The target is 5-hydroxyisourate hydrolase, a bacterial enzyme of uric acid breakdown. The site is a patch of strands and neighboring loops that mixes hydrophobic and charged side chains, and the binder is an antibody Fv.

Target sequence: MGRLTTHILDTSHGGPAQSVDVRLFAIGDARELVASATTNEDGRTPRPLLDGELMVTGTYELEFDVGAYFRERGVQLAEPAFLGTVVIRFSVTGGENYHVPLLVSPWSYSTYRGS

Starting binder: VH: QVQLVQSGAEVKKPGASVKVSCKASGYTFSSSAINWMRQAPGQGLEWMGWIRPGNGDTTYADKFQGRVTFTLDTSISTAYMELSRLRSDDTAVYYCARRDFKIVAGRGGLAIWGQGTLVTVSS VL: DVVMTQSPLSLPVTLGQPASISCRSSQSLDYNNVLILLHWYLQKPGQSPQLLIYLASNRASGVPDRFSGSGSGTDFTLKISRVEAEDVGVYYCMQAYESPRTFGQGTKLEIK

Structure prediction before any mutation:
């Protein structure tokens, strides 16, 4: 049972990032949108971005609309923001679990393969 | 060209077991789950579950939990479905199927089906 | 379990005329606001099922453009703009939203 999940931590405030729009694209001949969600109060999507048979081996991109998130929280950002949409490209093997979290501030981000 | 070729028809008595094979050819065995369905005579399709070739994980429909086992022999690109403690209402055509790997989104329906295996359970 | 209800169950159609088949699910099949996990299959007499439409509205490879699918949430429709003799068989919708996967009862299309 393979799953793809994410979690967003706002490192500038030290807590989960609620209400961040997240999009997942499958990368092949074309870039195809395959999931869209908004993070909940725990900074997570309400359900896995991909689950079960939908977890197909391949390359994917996650998009996180962090600029809009920080502006909504009242953070002063440049125009355009240094980090507007964060994009993470990664690859998965079907049937395995992948947790791809985002640690983000207005000026930096990191990701890793979690558990 | 990807094909799923199933083993031949079987006649069984109540209480016996049956093992149906599903051999992939034209290569693509490893990328997505092999699904198993059945169809009783004159009736509709019923999903039994799936098995992942990569890690061998299985999911069984609750109705079949405890009676059905899916296995793999990856060396010959073959999936197996074994149904035990057969009853007369297990008489059906059994199908294996999978998604087309060519659809890059990987989200398509079951595009590739085996030819079906008739299992008849009678005393 | 998600219940899939098809109508009609029997569909006699005059050759060359349009046909429409309805499928209703007991819960929404919208997954993560993008995917609609509903597929359509045709089982011609004596054959295995074949995929016609995936993700509610996408034609499978080799399927003529007279076939189209639409719908979202709980209500789905398969349309054939002009029925041909080769379209005879039983049409099934299937949800892929949750386990167990479930099919509608089938719609038998016949030429009158």
């Amino acid at each position: 049972m393979g799953r793809l999940t994410t979690h967003i931590l706002d490192t500038s405030h030290g807590g989960p990032a609620q209400s961040v729009d997240v999009r997942l694209f499958a990368i092949g001949d074309a870039r195809e949108l395959v999931a869209s969600a908004t993070t909940n109060e725990d900074g997570r999507t309400p359900r896995p971005l991909l689950d079960g048979e939908l977890m197909v081996t391949g390359t994917y991109e996650l998009e996180f609309d962090v600029g809009a998130y920080f502006r909504e929280r009242g953070v002063q950002l440049a125009e355009p923001a240094f980090l507007g949409t964060v994009v993470i490209r990664f690859s998965v093997t079907g049937g395995e679990n992948y947790h791809v979290p985002l640690l983000v501030s207005p000026w930096s981000y990191s990701t890793y393969r979690g558990s | 060209q990807v094909q799923l070729v199933q083993s031949g028809a079987e006649v069984k008595k109540p209480g016996a077991s049956v093992k149906v094979s599903c051999k992939a050819s034209g290569y693509t065995f490893s990328s997505s789950a092999i699904n198993w369905m059945r169809q009783a005579p004159g009736q509709g399709l019923e999903w039994m579950g799936w098995i992942r070739p990569g890690n061998g994980d299985t999911t069984y429909a609750d109705k079949f939990q405890g009676r059905v086992t899916f296995t793999l022999d990856t060396s010959i690109s073959t999936a197996y479905m074994e149904l035990s403690r057969l009853r007369s209402d297990d008489t059906a055509v059994y199908y294996c199927a999978r998604r087309d790997f060519k659809i890059v989104a990987g989200r398509g329906g079951l595009a590739i089906w085996g030819q079906g295996t008739l299992v008849t359970v009678s005393s | 379990d998600v219940v899939m209800t098809q109508s009609p169950l029997s569909l006699p159609v005059t050759l060359g005329q349009p046909a429409s088949i309805s499928c209703r699910s007991s819960q929404s099949l919208d997954y993560n606001n993008v995917l609609i996990l509903l597929h359509w299959y045709l089982q011609k007499p004596g054959q295995s099922p074949q995929l016609l439409i995936y993700l509610a509205s996408n034609r499978a490879s080799g399927v003529p453009d007279r076939f189209s699918g639409s719908g979202s949430g709980t209500d789905f429709t398969l349309k054939i703009s002009r029925v041909e003799a080769e379209d005879v068989g039983v049409y099934y919708c299937m949800q892929a939203y949750e386990s167990p996967r479930t099919f509608g009862q089938g719609t038998k299309l016949e030429i009158k």

Numbering runs sequentially along each chain, without an antibody numbering scheme. Every structure and binding outcome here is computed, not measured.

Trial 1 combines heavy-chain A105V with light-chain L35Y and L37F. The alanine grazes target A26, E32 and V34, both leucines rest against target L54, and L35 also meets target V34. The binder is now predicted to bind less readily. No reliable pose emerges, though the larger rings may crowd this patch.

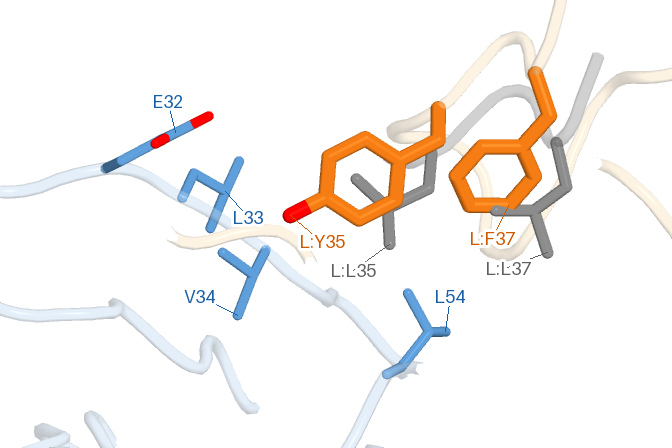
Light-chain L35Y and L37F near target V34 and L54, with old side chains gray, new ones orange and target residues blue. Throughout, dashed lines are the polar contacts of just the one model drawn; a bond that most other predictions lack is treated as absent in the text.

Trial 2 makes light-chain L35V alone, shortening the CDR-L1 leucine that touches target V34 and L54. The computed call on binding is unfavorable. The new geometry is uncertain, but valine may lack the reach to cover both residues.

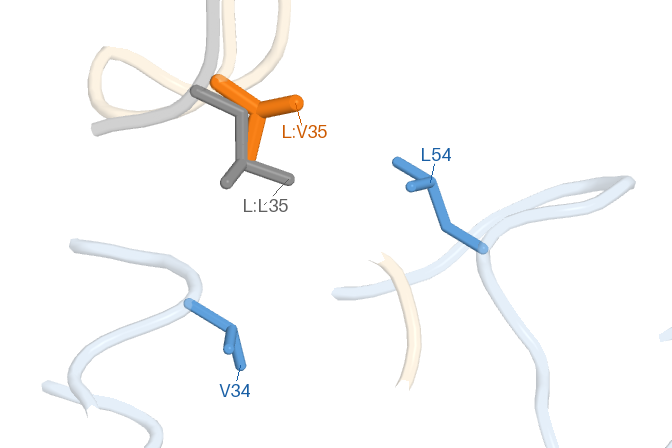
Light-chain L35V beside target V34 and L54.

Trial 3 tests light-chain L37Y, at the other leucine against target L54. Compared with the running best, it produces roughly equivalent predicted binding and is not kept. The position seems to tolerate a ring, although the tyrosine cannot be placed with confidence.

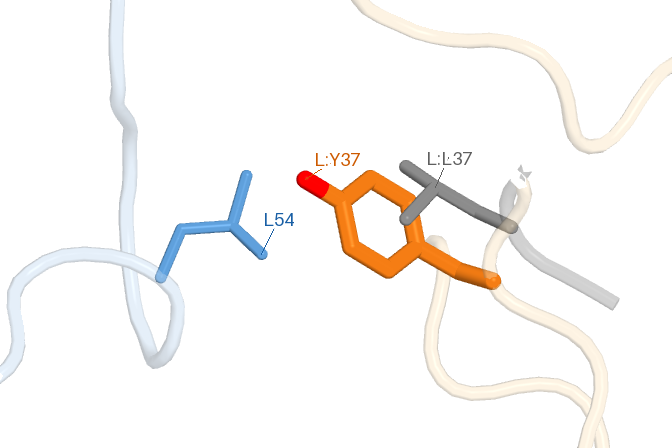
Light-chain L37Y beside target L54.

Trial 4 pairs heavy-chain R52T and R99I. R52 hydrogen-bonds to the backbone of target G52, while R99 forms a salt bridge with target E53. The resulting binder is expected to grip less firmly. Losing those polar links is a plausible cause, but there is no dependable structure to check.

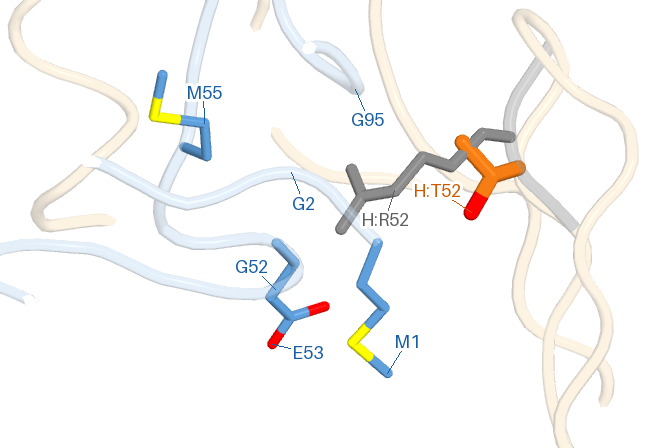
Heavy-chain R52T near target G52, E53 and G95.

Trial 5 brings heavy-chain R99P and light-chain Y31N, replacing that same partner of target E53 and a ring lying on target L54. I read the prediction as a loss for binding. The pose is unresolved, but proline, like isoleucine, cannot supply the positive charge, and asparagine offers less packing surface than tyrosine.

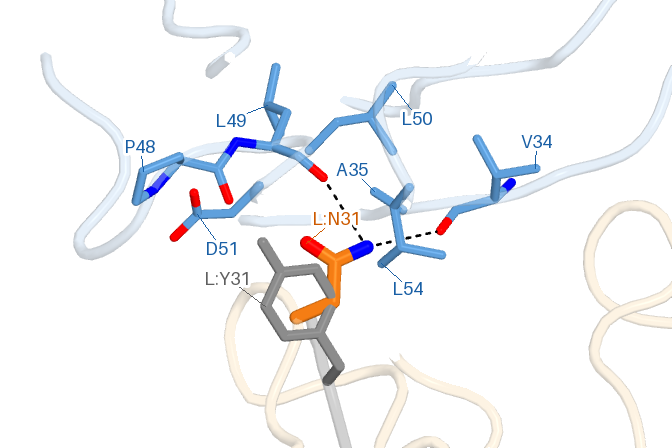
Light-chain Y31N near target P48, D51 and L54.

Trial 6 joins heavy-chain G106P, at a CDR-H3 glycine that brushes target V56, to light-chain L35V, at the leucine on target V34 and L54. This binder is modelled to engage less readily, with no trustworthy pose. Since L35V is unfavorable alone, the proline's own effect is unclear.

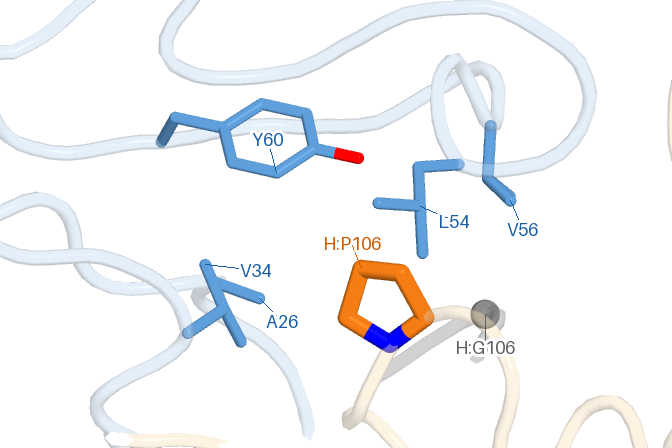
Heavy-chain G106P near target L54, V56 and Y60.

Trial 7 couples light-chain L35V with light-chain V34I, where the original valine lies along the target strand from L33 to S36. The predicted verdict is unfavorable. The new contacts are uncertain, but enlarging one side chain apparently does not make up for shortening its neighbor.

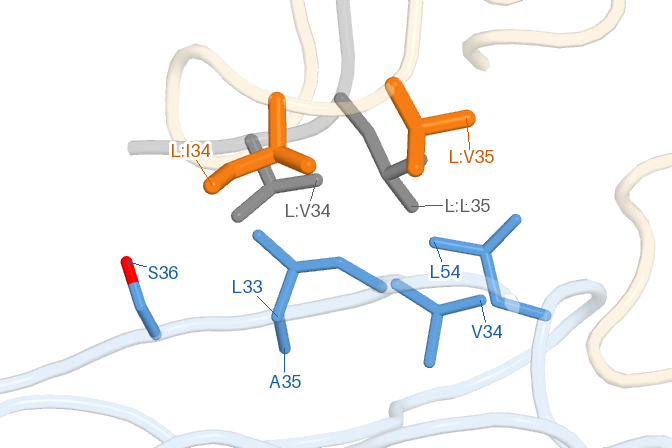
Light-chain V34I and L35V by target L33 to S36 and L54.

Trial 8 makes heavy-chain T59L with light-chain N32H and V34W. The threonine skims target M1, the valine lines the same strand, and the asparagine hydrogen-bonds to the backbone of target S36, P48 and L49. Against the running best, still the starting design, the set produces looser predicted binding. Without a firm pose, I can only suggest that bulkier side chains disturb the close fit of CDR-L1.

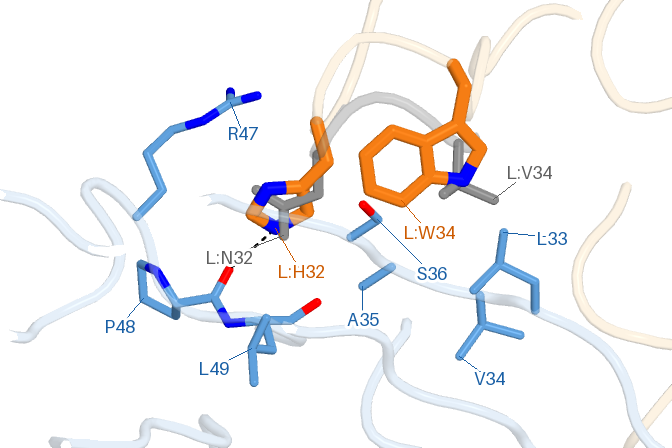
Light-chain N32H and V34W near target L33 to S36 and R47 to L49.

Trial 9 tests heavy-chain R107M. This CDR-H3 arginine sits against target V34, L50, L54 and Y60, hydrogen-bonding to Y60 and the L54 backbone. The mutation yields a binder predicted to grip far more firmly, and it becomes the running best.

Methionine gives up the hydrogen bonds, keeps the packing and adds target V56. Nearby, heavy-chain K102 gains a salt bridge with target D29, and heavy-chain I103 settles onto target A26 and V56. Burying a charge means stripping away its water, so a flexible, uncharged side chain probably suits this greasy patch better.

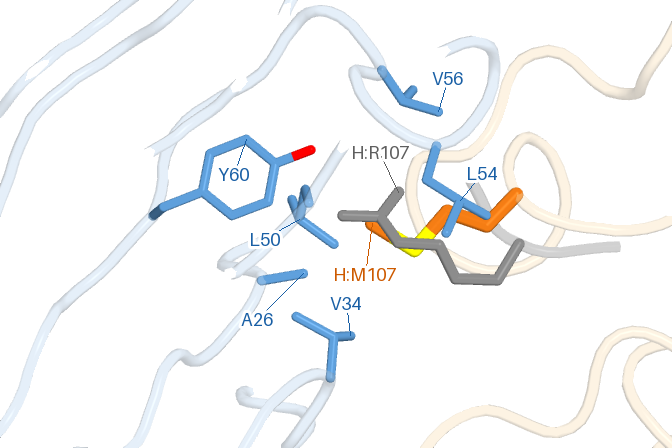
Heavy-chain R107M among target V34, L50, L54, V56 and Y60.

Trial 10 introduces heavy-chain A33S and G54Y, at positions with no lasting target contact. As I see the prediction, this is a gain for binding, and both are carried forward. The serine hydrogen-bonds to target E53, while the tyrosine lies against target T93 and E96 and hydrogen-bonds to the latter. Either or both may help by extending the interface.

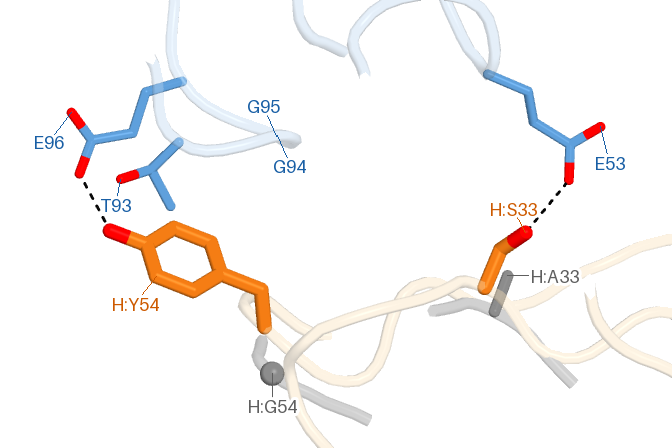
Heavy-chain A33S and G54Y with target E53, T93 and E96.

Trial 11 applies heavy-chain S33H, W50N and K102Y. The serine and tryptophan both contact target E53, and the lysine, in this running best, only grazes target D29. The binder is now expected to bind less readily.

Histidine presses against E53 and asparagine hydrogen-bonds to it, while the new tyrosine finds no steady partner. Heavy-chain R52 and Y54 also lose packing across target T93 to G95, suggesting that the changes unsettle CDR-H2.

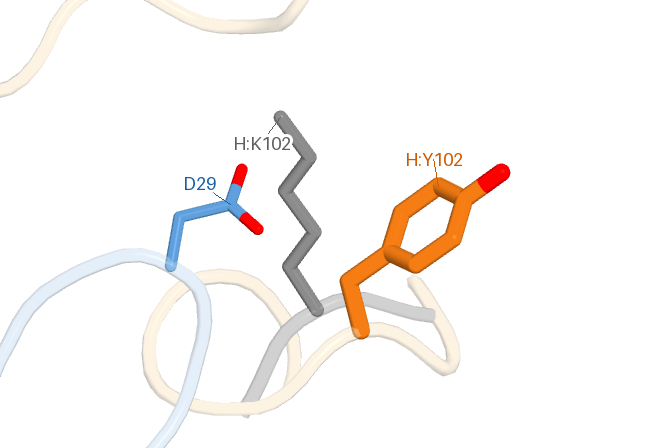
Heavy-chain K102Y near target D29.

Trial 12 combines heavy-chain D57I with light-chain N33V and R101N. The original residues respectively hydrogen-bond to the backbone of target M1, do the same at target S36, and form a salt bridge with target E53. The computed call is strongly unfavorable.

Isoleucine and the new asparagine hold no steady contact, and valine merely brushes S36. Light-chain Y31 gains contacts, but heavy-chain R52 and Y54 lose some. Removing several polar links together probably explains the drop, though their shares cannot be separated.

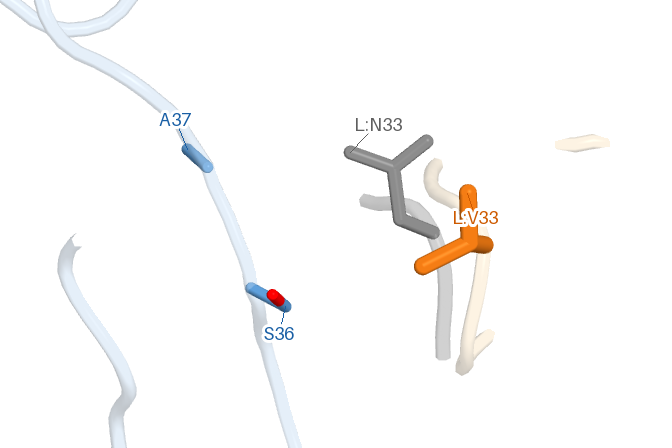
Light-chain N33V beside target S36 and A37.

Trial 13 pairs heavy-chain V104R with light-chain Y31S. The valine touches target E32, and the tyrosine covers target R47 and L54. Compared with the running best, the pair produces looser modelled binding.

Arginine adds a salt bridge with target E32, packing against target V34 and a hydrogen bond to the target L33 backbone, but serine scarcely reaches L54. The lost ring may outweigh those attractive new contacts.

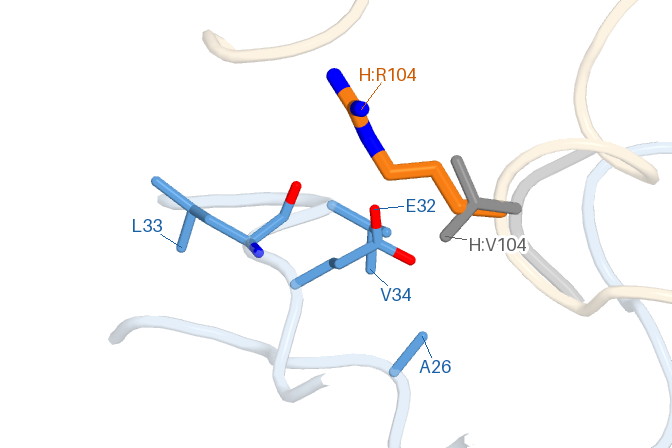
Heavy-chain V104R near target E32, L33 and V34.

Trial 14 makes heavy-chain S33R, D57R and G106W. The serine hydrogen-bonds to target E53 and the aspartate to the target M1 backbone, while the glycine skims target E53 and V56. This yields a binder predicted to grip far less firmly. No convincing pose results, and these large side chains may simply lack room, even with an acidic partner nearby.

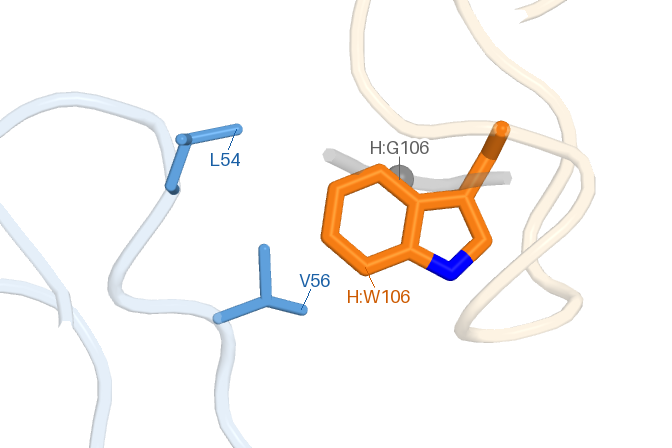
Heavy-chain G106W near target L54 and V56.

Trial 15 brings light-chain D30L, A96E and R101K. Only the arginine has a steady contact, its salt bridge with target E53. The way I read it, the set is a predicted gain for binding, and it becomes the running best.

Lysine preserves the salt bridge, leucine makes no lasting contact, and the new glutamate sits near target E53, where like charges should repel. These contacts do not explain the gain. Small adjustments elsewhere may contribute: heavy-chain S33 now packs against E53, and light-chain Y31 hydrogen-bonds to the target P48 backbone, although some other CDR-L1 contacts disappear.

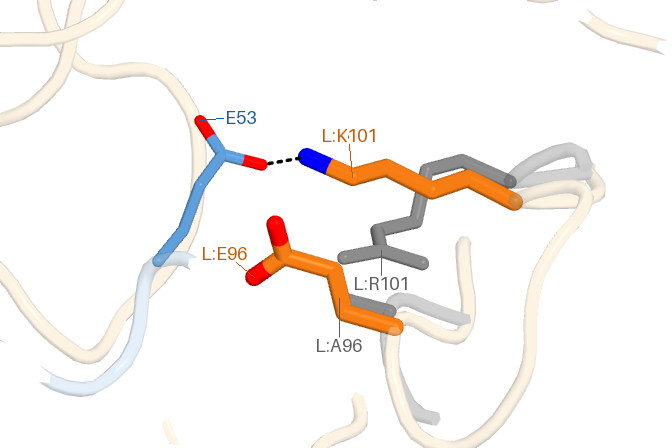
Light-chain R101K and A96E around target E53.

That design is the overall best, with far better predicted binding than the start. It carries heavy-chain A33S, G54Y and R107M, plus light-chain D30L, A96E and R101K.

Final binder: VH: QVQLVQSGAEVKKPGASVKVSCKASGYTFSSSSINWMRQAPGQGLEWMGWIRPYNGDTTYADKFQGRVTFTLDTSISTAYMELSRLRSDDTAVYYCARRDFKIVAGMGGLAIWGQGTLVTVSS VL: DVVMTQSPLSLPVTLGQPASISCRSSQSLLYNNVLILLHWYLQKPGQSPQLLIYLASNRASGVPDRFSGSGSGTDFTLKISRVEAEDVGVYYCMQEYESPKTFGQGTKLEIK

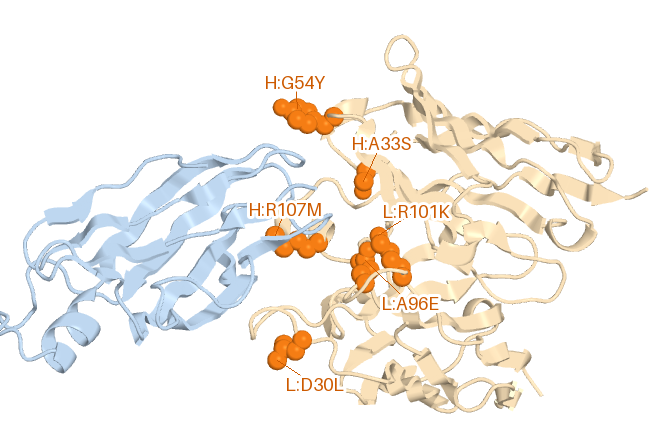
The final complex, with the target pale blue, the binder pale orange and side chains that differ from the start as orange spheres.

The predictions favor an uncharged, hydrophobic side chain against target V34, L50, L54 and Y60, with methionine at heavy-chain 107 the only gain traced to a single mutation. Around target E53, they favor positive charge at heavy-chain 99 and light-chain 101, plus a small hydrogen-bond donor at heavy-chain 33. Tyrosine at heavy-chain 54 extends the interface to target T93 and E96. These latter preferences all rest on combined mutations.

In CDR-L1, the favored designs keep light-chain Y31 and L35 for packing, N32 and N33 for hydrogen bonds to the target backbone, and a compact V34 along the strand. The predictions argue against shortening light-chain L35, stripping polar partners from the interface, or crowding it with several bulky side chains at once.